Client: The target is the DUF4102 domain-containing protein from Mesorhizobium sp.

Target sequence: MPLTDSACRAAKAENASKKLSDGGGLYLYVPPTGSKAWRMNYRFGGKQKTLSFGPYPRVTLADARALRENAKRALADGVDPAMIKGKTATGRMTASKPLPASGTPDRSRHGFPPMPSGC

Starting nanobody: QVQLVESGGGLAKPGGSLRLSCVATGTDVDIQETGWYRQAPGKDRELVAEIYFLGLTYYADSVKGRFTISRDDAKNAVYLQMSDLKSEDTAVYYCNIVVDDYDSDDPGLKPYWGQGTRVTVSS

Structure prediction before any mutation:
């Protein structure tokens, strides 16, 4: 069932995060503490990837659905929406150069303990 | 795997400015969310600013109009320009990035945190 604004507003998580699906890979991420956020799972280049569209309610349900459709359009064109999302929040900043199909890996690495996640 | 280097903190006078920088090094990362949090003595850590889907930003009400977040994806960097500083902005500021860990057996967005940089605003 698609989400409603009421469901998004009322959603809470107690001990573990929840994902409330709106279809097409779009879901509202609901952590036990902290802000709810829109995310979208998708596949590209044989990998399962995730976009973060932004926090609810700053990004409304309608906004998130529009962003999902833009991402689907990029995927239909063989373009990773993560590259477009990084360039065009408004869909305007990709005109300068087409992106290559794959990125160049960075060779520098160091392990670093993360800060404790919230509760 | 991911390392964050924060800089730009220090002492400022009321009305002054500072620019915080955070650079992710040590790996090629797909940063999905990034932002700044702060923790004042005796208070919980609070979100100050975030930047999401290319230019989509969030600011805490206490900093709107005074702080500007930006990102430079070519450098894996995020910046917080702080202007019109007030004593209430005194805190340790932490950089946060959220990375898509699509290569792992548990794919999803994973948070990474800097060690913190102190900002003190006093006359």
């Amino acid at each position: 069932m698609p989400l409603t604004d009421s469901a998004c507003r009322a959603a809470k998580a107690e001990n573990a995060s929840k994902k409330l699906s709106d279809g097409g890979g779009l879901y509202l991420y609901v952590p036990p503490t902290g802000s709810k956020a829109w995310r979208m799972n998708y596949r590209f280049g044989g990998k399962q990837k995730t976009l973060s569209f932004g926090p609810y309610p700053r990004v409304t349900l309608a906004d998130a659905r529009a962003l999902r459709e833009n991402a689907k359009r990029a995927l239909a064109d063989g373009v990773d929406p993560a590259m477009i999302k990084g360039k065009t929040a408004t869909g305007r900043m990709t005109a300068s150069k087409p992106l290559p199909a794959s990125g160049t890996p960075d060779r520098s690495r160091h392990g670093f303990p993360p800060m404790p996640s919230g509760c | 795997q991911v390392q964050l280097v924060e800089s730009g903190g220090g002492l400022a006078k009321p009305g002054g400015s500072l620019r915080l920088s955070c650079v992710a090094t040590g790996t090629d990362v797909d940063i999905q969310e990034t932002g700044w949090y702060r923790q004042a003595p005796g208070k919980d850590r609070e979100l100050v600013a975030e930047i999401y889907f290319l230019g989509l930003t969030y600011y805490a009400d206490s900093v709107k109009g005074r702080f500007t977040i930006s990102r430079d994806d070519a450098k894996n960097a995020v910046y917080l320009q702080m202007s019109d500083l007030k004593s209430e902005d005194t805190a340790v500021y932490y950089c946060n990035i959220v990375v898509d860990d699509y290569d792992s057996d548990d794919p999803g967005l994973k948070p990474y945190w800097g060690q913190g940089t102190r900002v003190t605003v006093s006359s």

Consultant: Every structure and binding change here comes from a model's prediction of each variant's interface, not from measurement.

Client: Numbering sequentially along each chain, what does the binder candidate G26->S + Y52->E do?

Consultant: It is predicted to bind far worse. In CDR2, Y52 rests against target G54 and P55, while G26 in CDR1 has no stable contact. The mutant cannot be placed reliably. Swapping an aromatic ring for a charge plausibly spoils that packing, though the mutations are not separated.

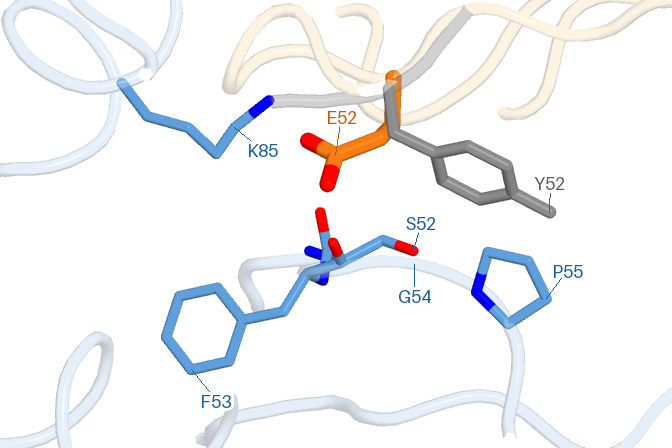
Y52->E near target G54 and P55, with the old side chain gray, the new one orange and target residues blue. The close-ups each come from a single predicted structure, whose polar contacts are dashed; the description keeps to bonds found in a majority of the models.

Client: What about S104->N in CDR3?

Consultant: This is predicted to improve binding, and it becomes the baseline. Serine has no lasting partner, whereas the longer asparagine hydrogen-bonds to the backbone of target G46 and Q48. That apparently outweighs losses as the pose shifts: binder D100's packing and binder D103's salt bridge to target K47.

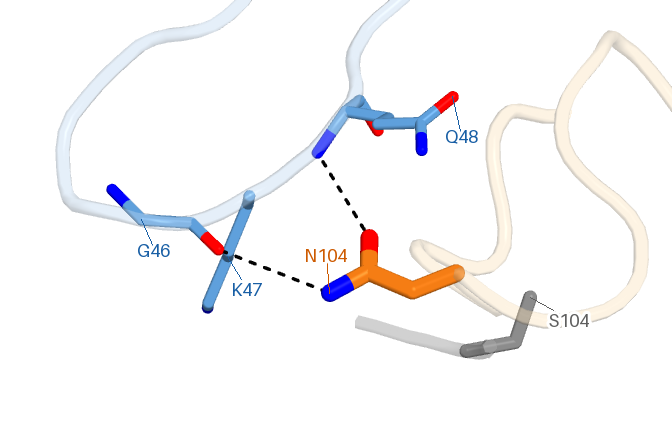
S104->N beside target G46, K47 and Q48.

Client: And Q32->T + G108->D?

Consultant: The pair is predicted to be very harmful. Q32 in CDR1 lies against target L51 and bonds to the S52 backbone, while G108 in CDR3 grazes target T50. No dependable pose emerges afterward, so neither the shorter threonine nor the added charge can be singled out.

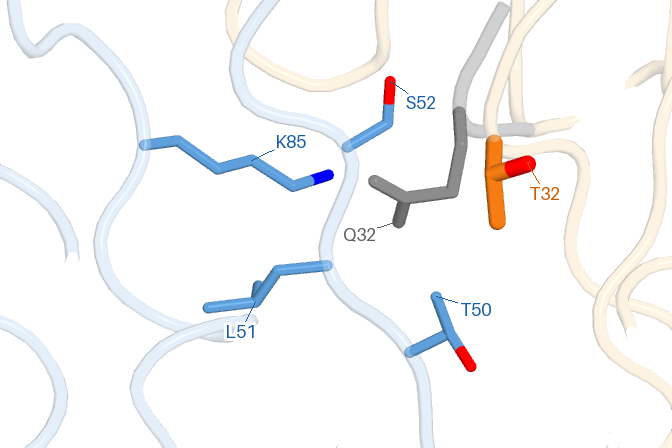
Q32->T near target T50, L51 and S52.

Client: How does Y52->S + L56->G fare?

Consultant: It is predicted to impair binding severely. Both original CDR2 side chains cover target P55, and Y52 also covers target G54. The model finds no convincing arrangement for the mutant, probably because such small residues leave this patch bare.

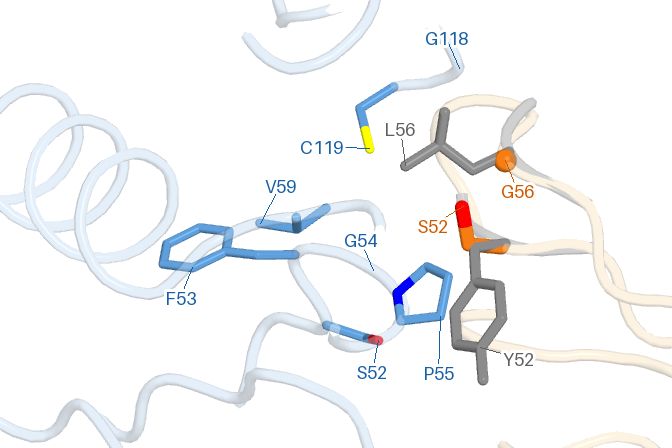
Y52->S + L56->G near target G54, P55 and V59.

Client: What happens with Q32->N?

Consultant: It is predicted to bind worse. Asparagine keeps the packing against target L51 and the bond to the S52 backbone, but the pose moves. The contacts give no clear explanation; perhaps the shorter amide holds them only by pulling the binder into a poorer position.

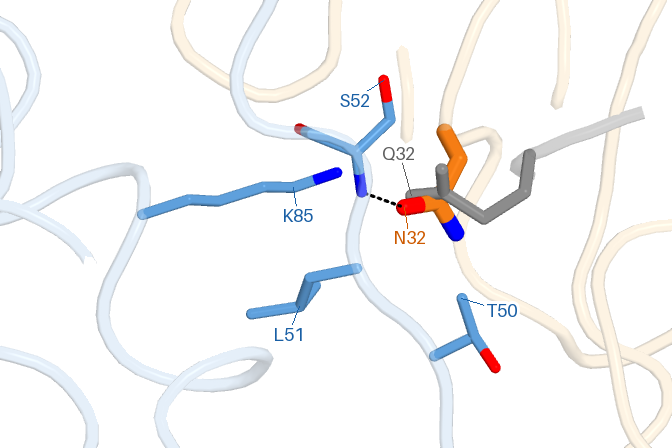
Q32->N beside target L51 and S52.

Client: And the binder's F53->L, in CDR2?

Consultant: That is predicted to be harmless, without a gain, so the baseline stays. Leucine leans on target K85 as phenylalanine does, suggesting the ring is dispensable.

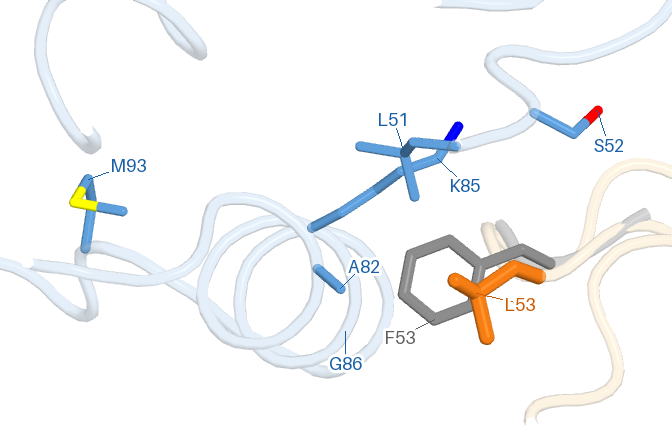
F53->L near target A82, K85 and G86.

Client: What does Y58->F do?

Consultant: It is predicted to bind about the same and is not kept. In the baseline, this CDR2 tyrosine has no persistent contact, and phenylalanine only brushes target R58. The hydroxyl seems to contribute little.

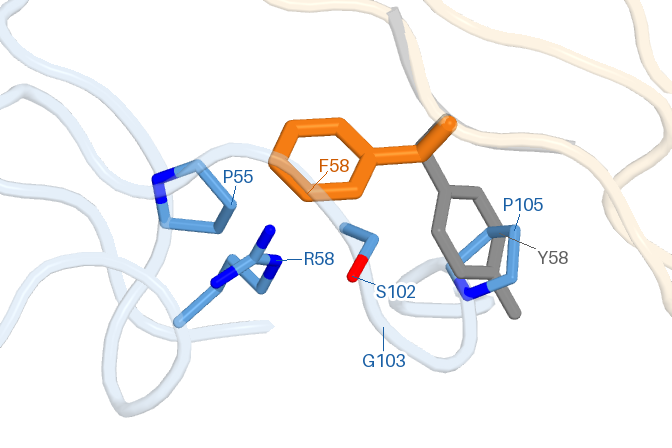
Y58->F near target P55 and R58.

Client: How about F53->Y + G108->K?

Consultant: Together they are predicted to impair binding. Tyrosine extends beyond target K85 to nestle among L51, F53, L67, P81 and I84, bonding to the P81 backbone. The lysine only skims target R39 and T50. As the pose shifts, binder N104 loses its bond to target G46. Either mutation could be responsible, and richer local packing need not mean a better interface.

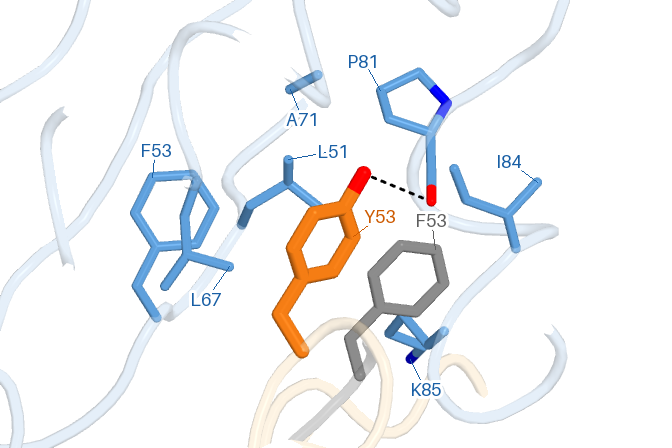
Binder F53->Y among target L51, F53, L67, P81, I84 and K85.

Client: And L54->Y in CDR2?

Consultant: It is predicted to leave binding about unchanged, so leucine stays. Leucine touches target K85; tyrosine instead meets target F53, L67, A89 and T90, with bonds to the F53 and G86 backbones. Losses elsewhere may cancel this, including binder E33's packing on target S52 and binder N104's bond to target G46.

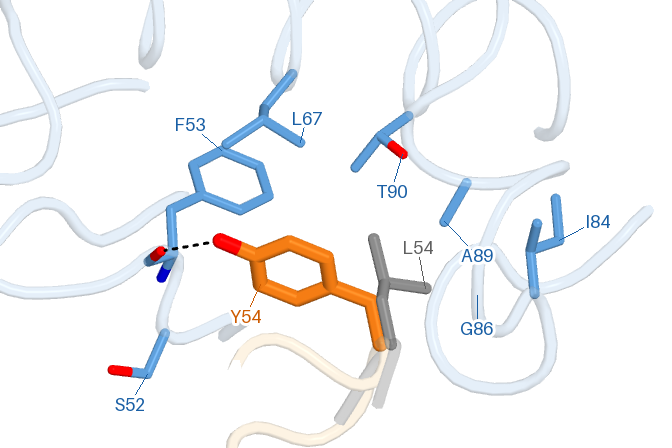
L54->Y among target F53, L67, G86, A89 and T90.

Client: What comes of E33->Y + P107->L?

Consultant: The candidate is predicted to bind about equally well and is set aside. In CDR1, E33 forms a salt bridge with target R39 and a hydrogen bond with S52, whereas tyrosine lies on target G54 and P55. In CDR3, leucine gives up proline's contact with target Q48. The pose is different, so this says little about tolerance within the baseline arrangement.

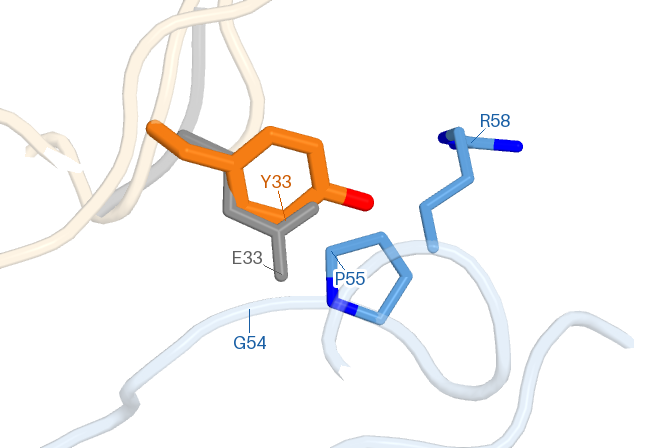
E33->Y near target G54, P55 and R58.

Client: What about L56->G alone?

Consultant: It is predicted to be harmful. Glycine has no side chain to replace leucine's nonpolar contact with target P55. The drop is smaller than with Y52->S + L56->G, implying that binder Y52 matters too.

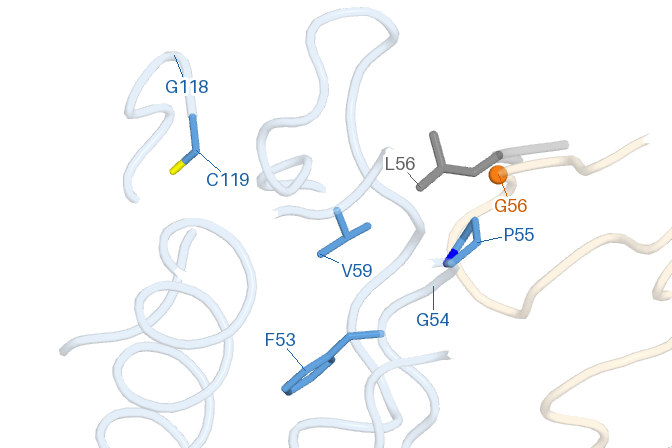
L56->G near target P55 and V59.

Client: And E33->Q?

Consultant: This is predicted to be harmless, though it is not adopted. The neutral amide retains the hydrogen bond to target S52 and loses the salt bridge to R39, so the charge appears optional.

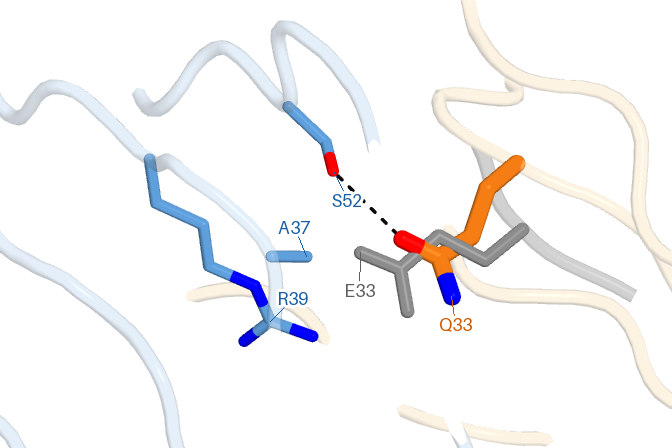
E33->Q beside target R39 and S52.

Client: How does F53->L + L54->E do?

Consultant: It is predicted to bind better and becomes the baseline, keeping N104. Both binder positions previously touch target K85. Now L53 meets target K87, while E54 forms a salt bridge with that lysine and hydrogen-bonds to target T88 and the backbone of G86, K87 and T88. A carboxylate suits a loop offering backbone amides and a positive charge. Since F53->L alone changes little, glutamate probably drives the gain, at least alongside leucine.

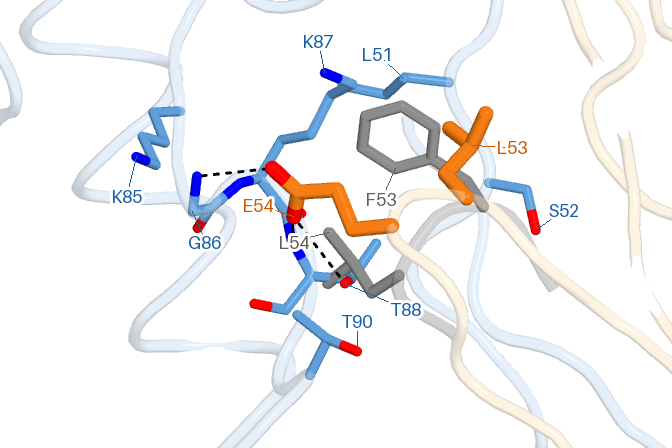
F53->L + L54->E beside target K85, G86, K87, T88 and T90.

Client: What about V98->A in CDR3?

Consultant: It is predicted to be helpful and is carried forward. Both side chains only graze target R39, so local contacts do not explain it. Elsewhere, binder E50 gains a bond to the target S35 backbone and binder D100 regains target K49, while binder E54 loses its packing against target K87. The smaller residue may let its neighbors settle.

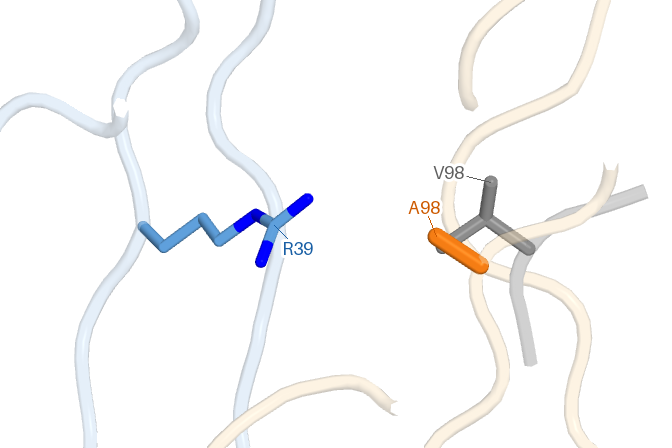
V98->A near target R39.

Client: And V29->I + L56->M?

Consultant: This pair is predicted to improve binding and joins the baseline. Position 29 in CDR1 has no consistent target contact either way. At 56, leucine touches target P55, R58 and T90, while methionine keeps P55 and R58 and trades T90 for V59. Its flexible, nonpolar chain may fit better, but an indirect effect of isoleucine remains possible.

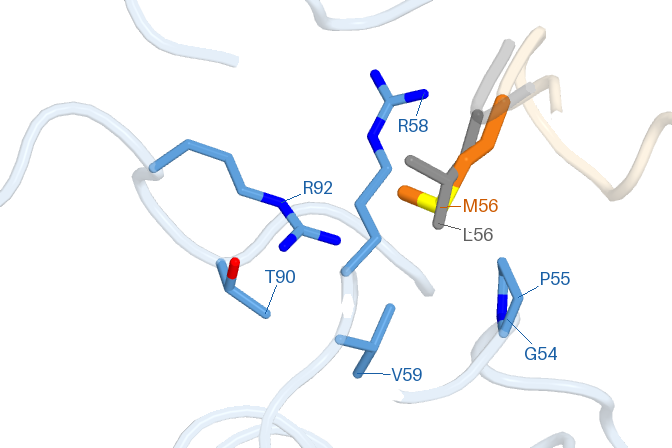
L56->M near target P55, R58, V59 and T90.

Client: Which design comes out best overall?

Consultant: The one carrying V29->I + F53->L + L54->E + L56->M + V98->A + S104->N. It is predicted to bind far better than the start, with a confidently modelled interface.

Its sequence: QVQLVESGGGLAKPGGSLRLSCVATGTDIDIQETGWYRQAPGKDRELVAEIYLEGMTYYADSVKGRFTISRDDAKNAVYLQMSDLKSEDTAVYYCNIAVDDYDNDDPGLKPYWGQGTRVTVSS

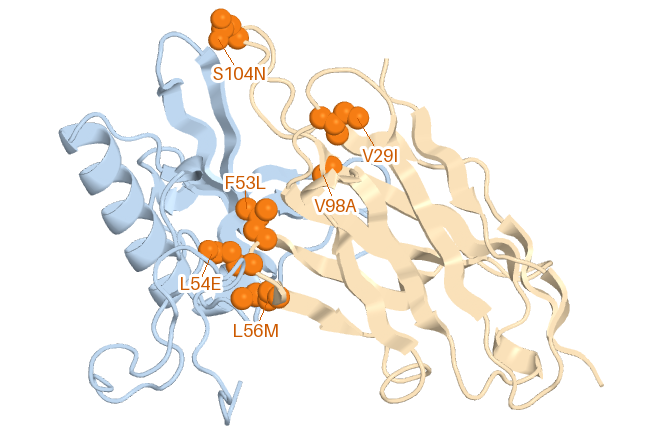
The final complex, with the target pale blue, the binder pale orange and side chains that differ from the start as orange spheres.

Client: What does this target want from a binder?

Consultant: The predictions favor covering target G54 and P55 with an aromatic at binder 52, backed by a sizable nonpolar residue at 56. They also favor polar side chains that reach the target's backbone: glutamine at 32 for target S52, glutamate at 54 for the target's G86 to T88 loop, and asparagine at 104 for target Q48. Alanine is preferred to valine at binder 98. Binder D100, Y102 and L109 line the target strand around K49 and T50, though no mutation tests them.

On the binder, the charge at 33, the ring at 53 and the hydroxyl at 58 look dispensable. The predictions disfavor shortening 32 or stripping 56 to glycine. Small or acidic residues at 52 and charged ones at 108 also look risky, though that evidence comes only from paired mutations.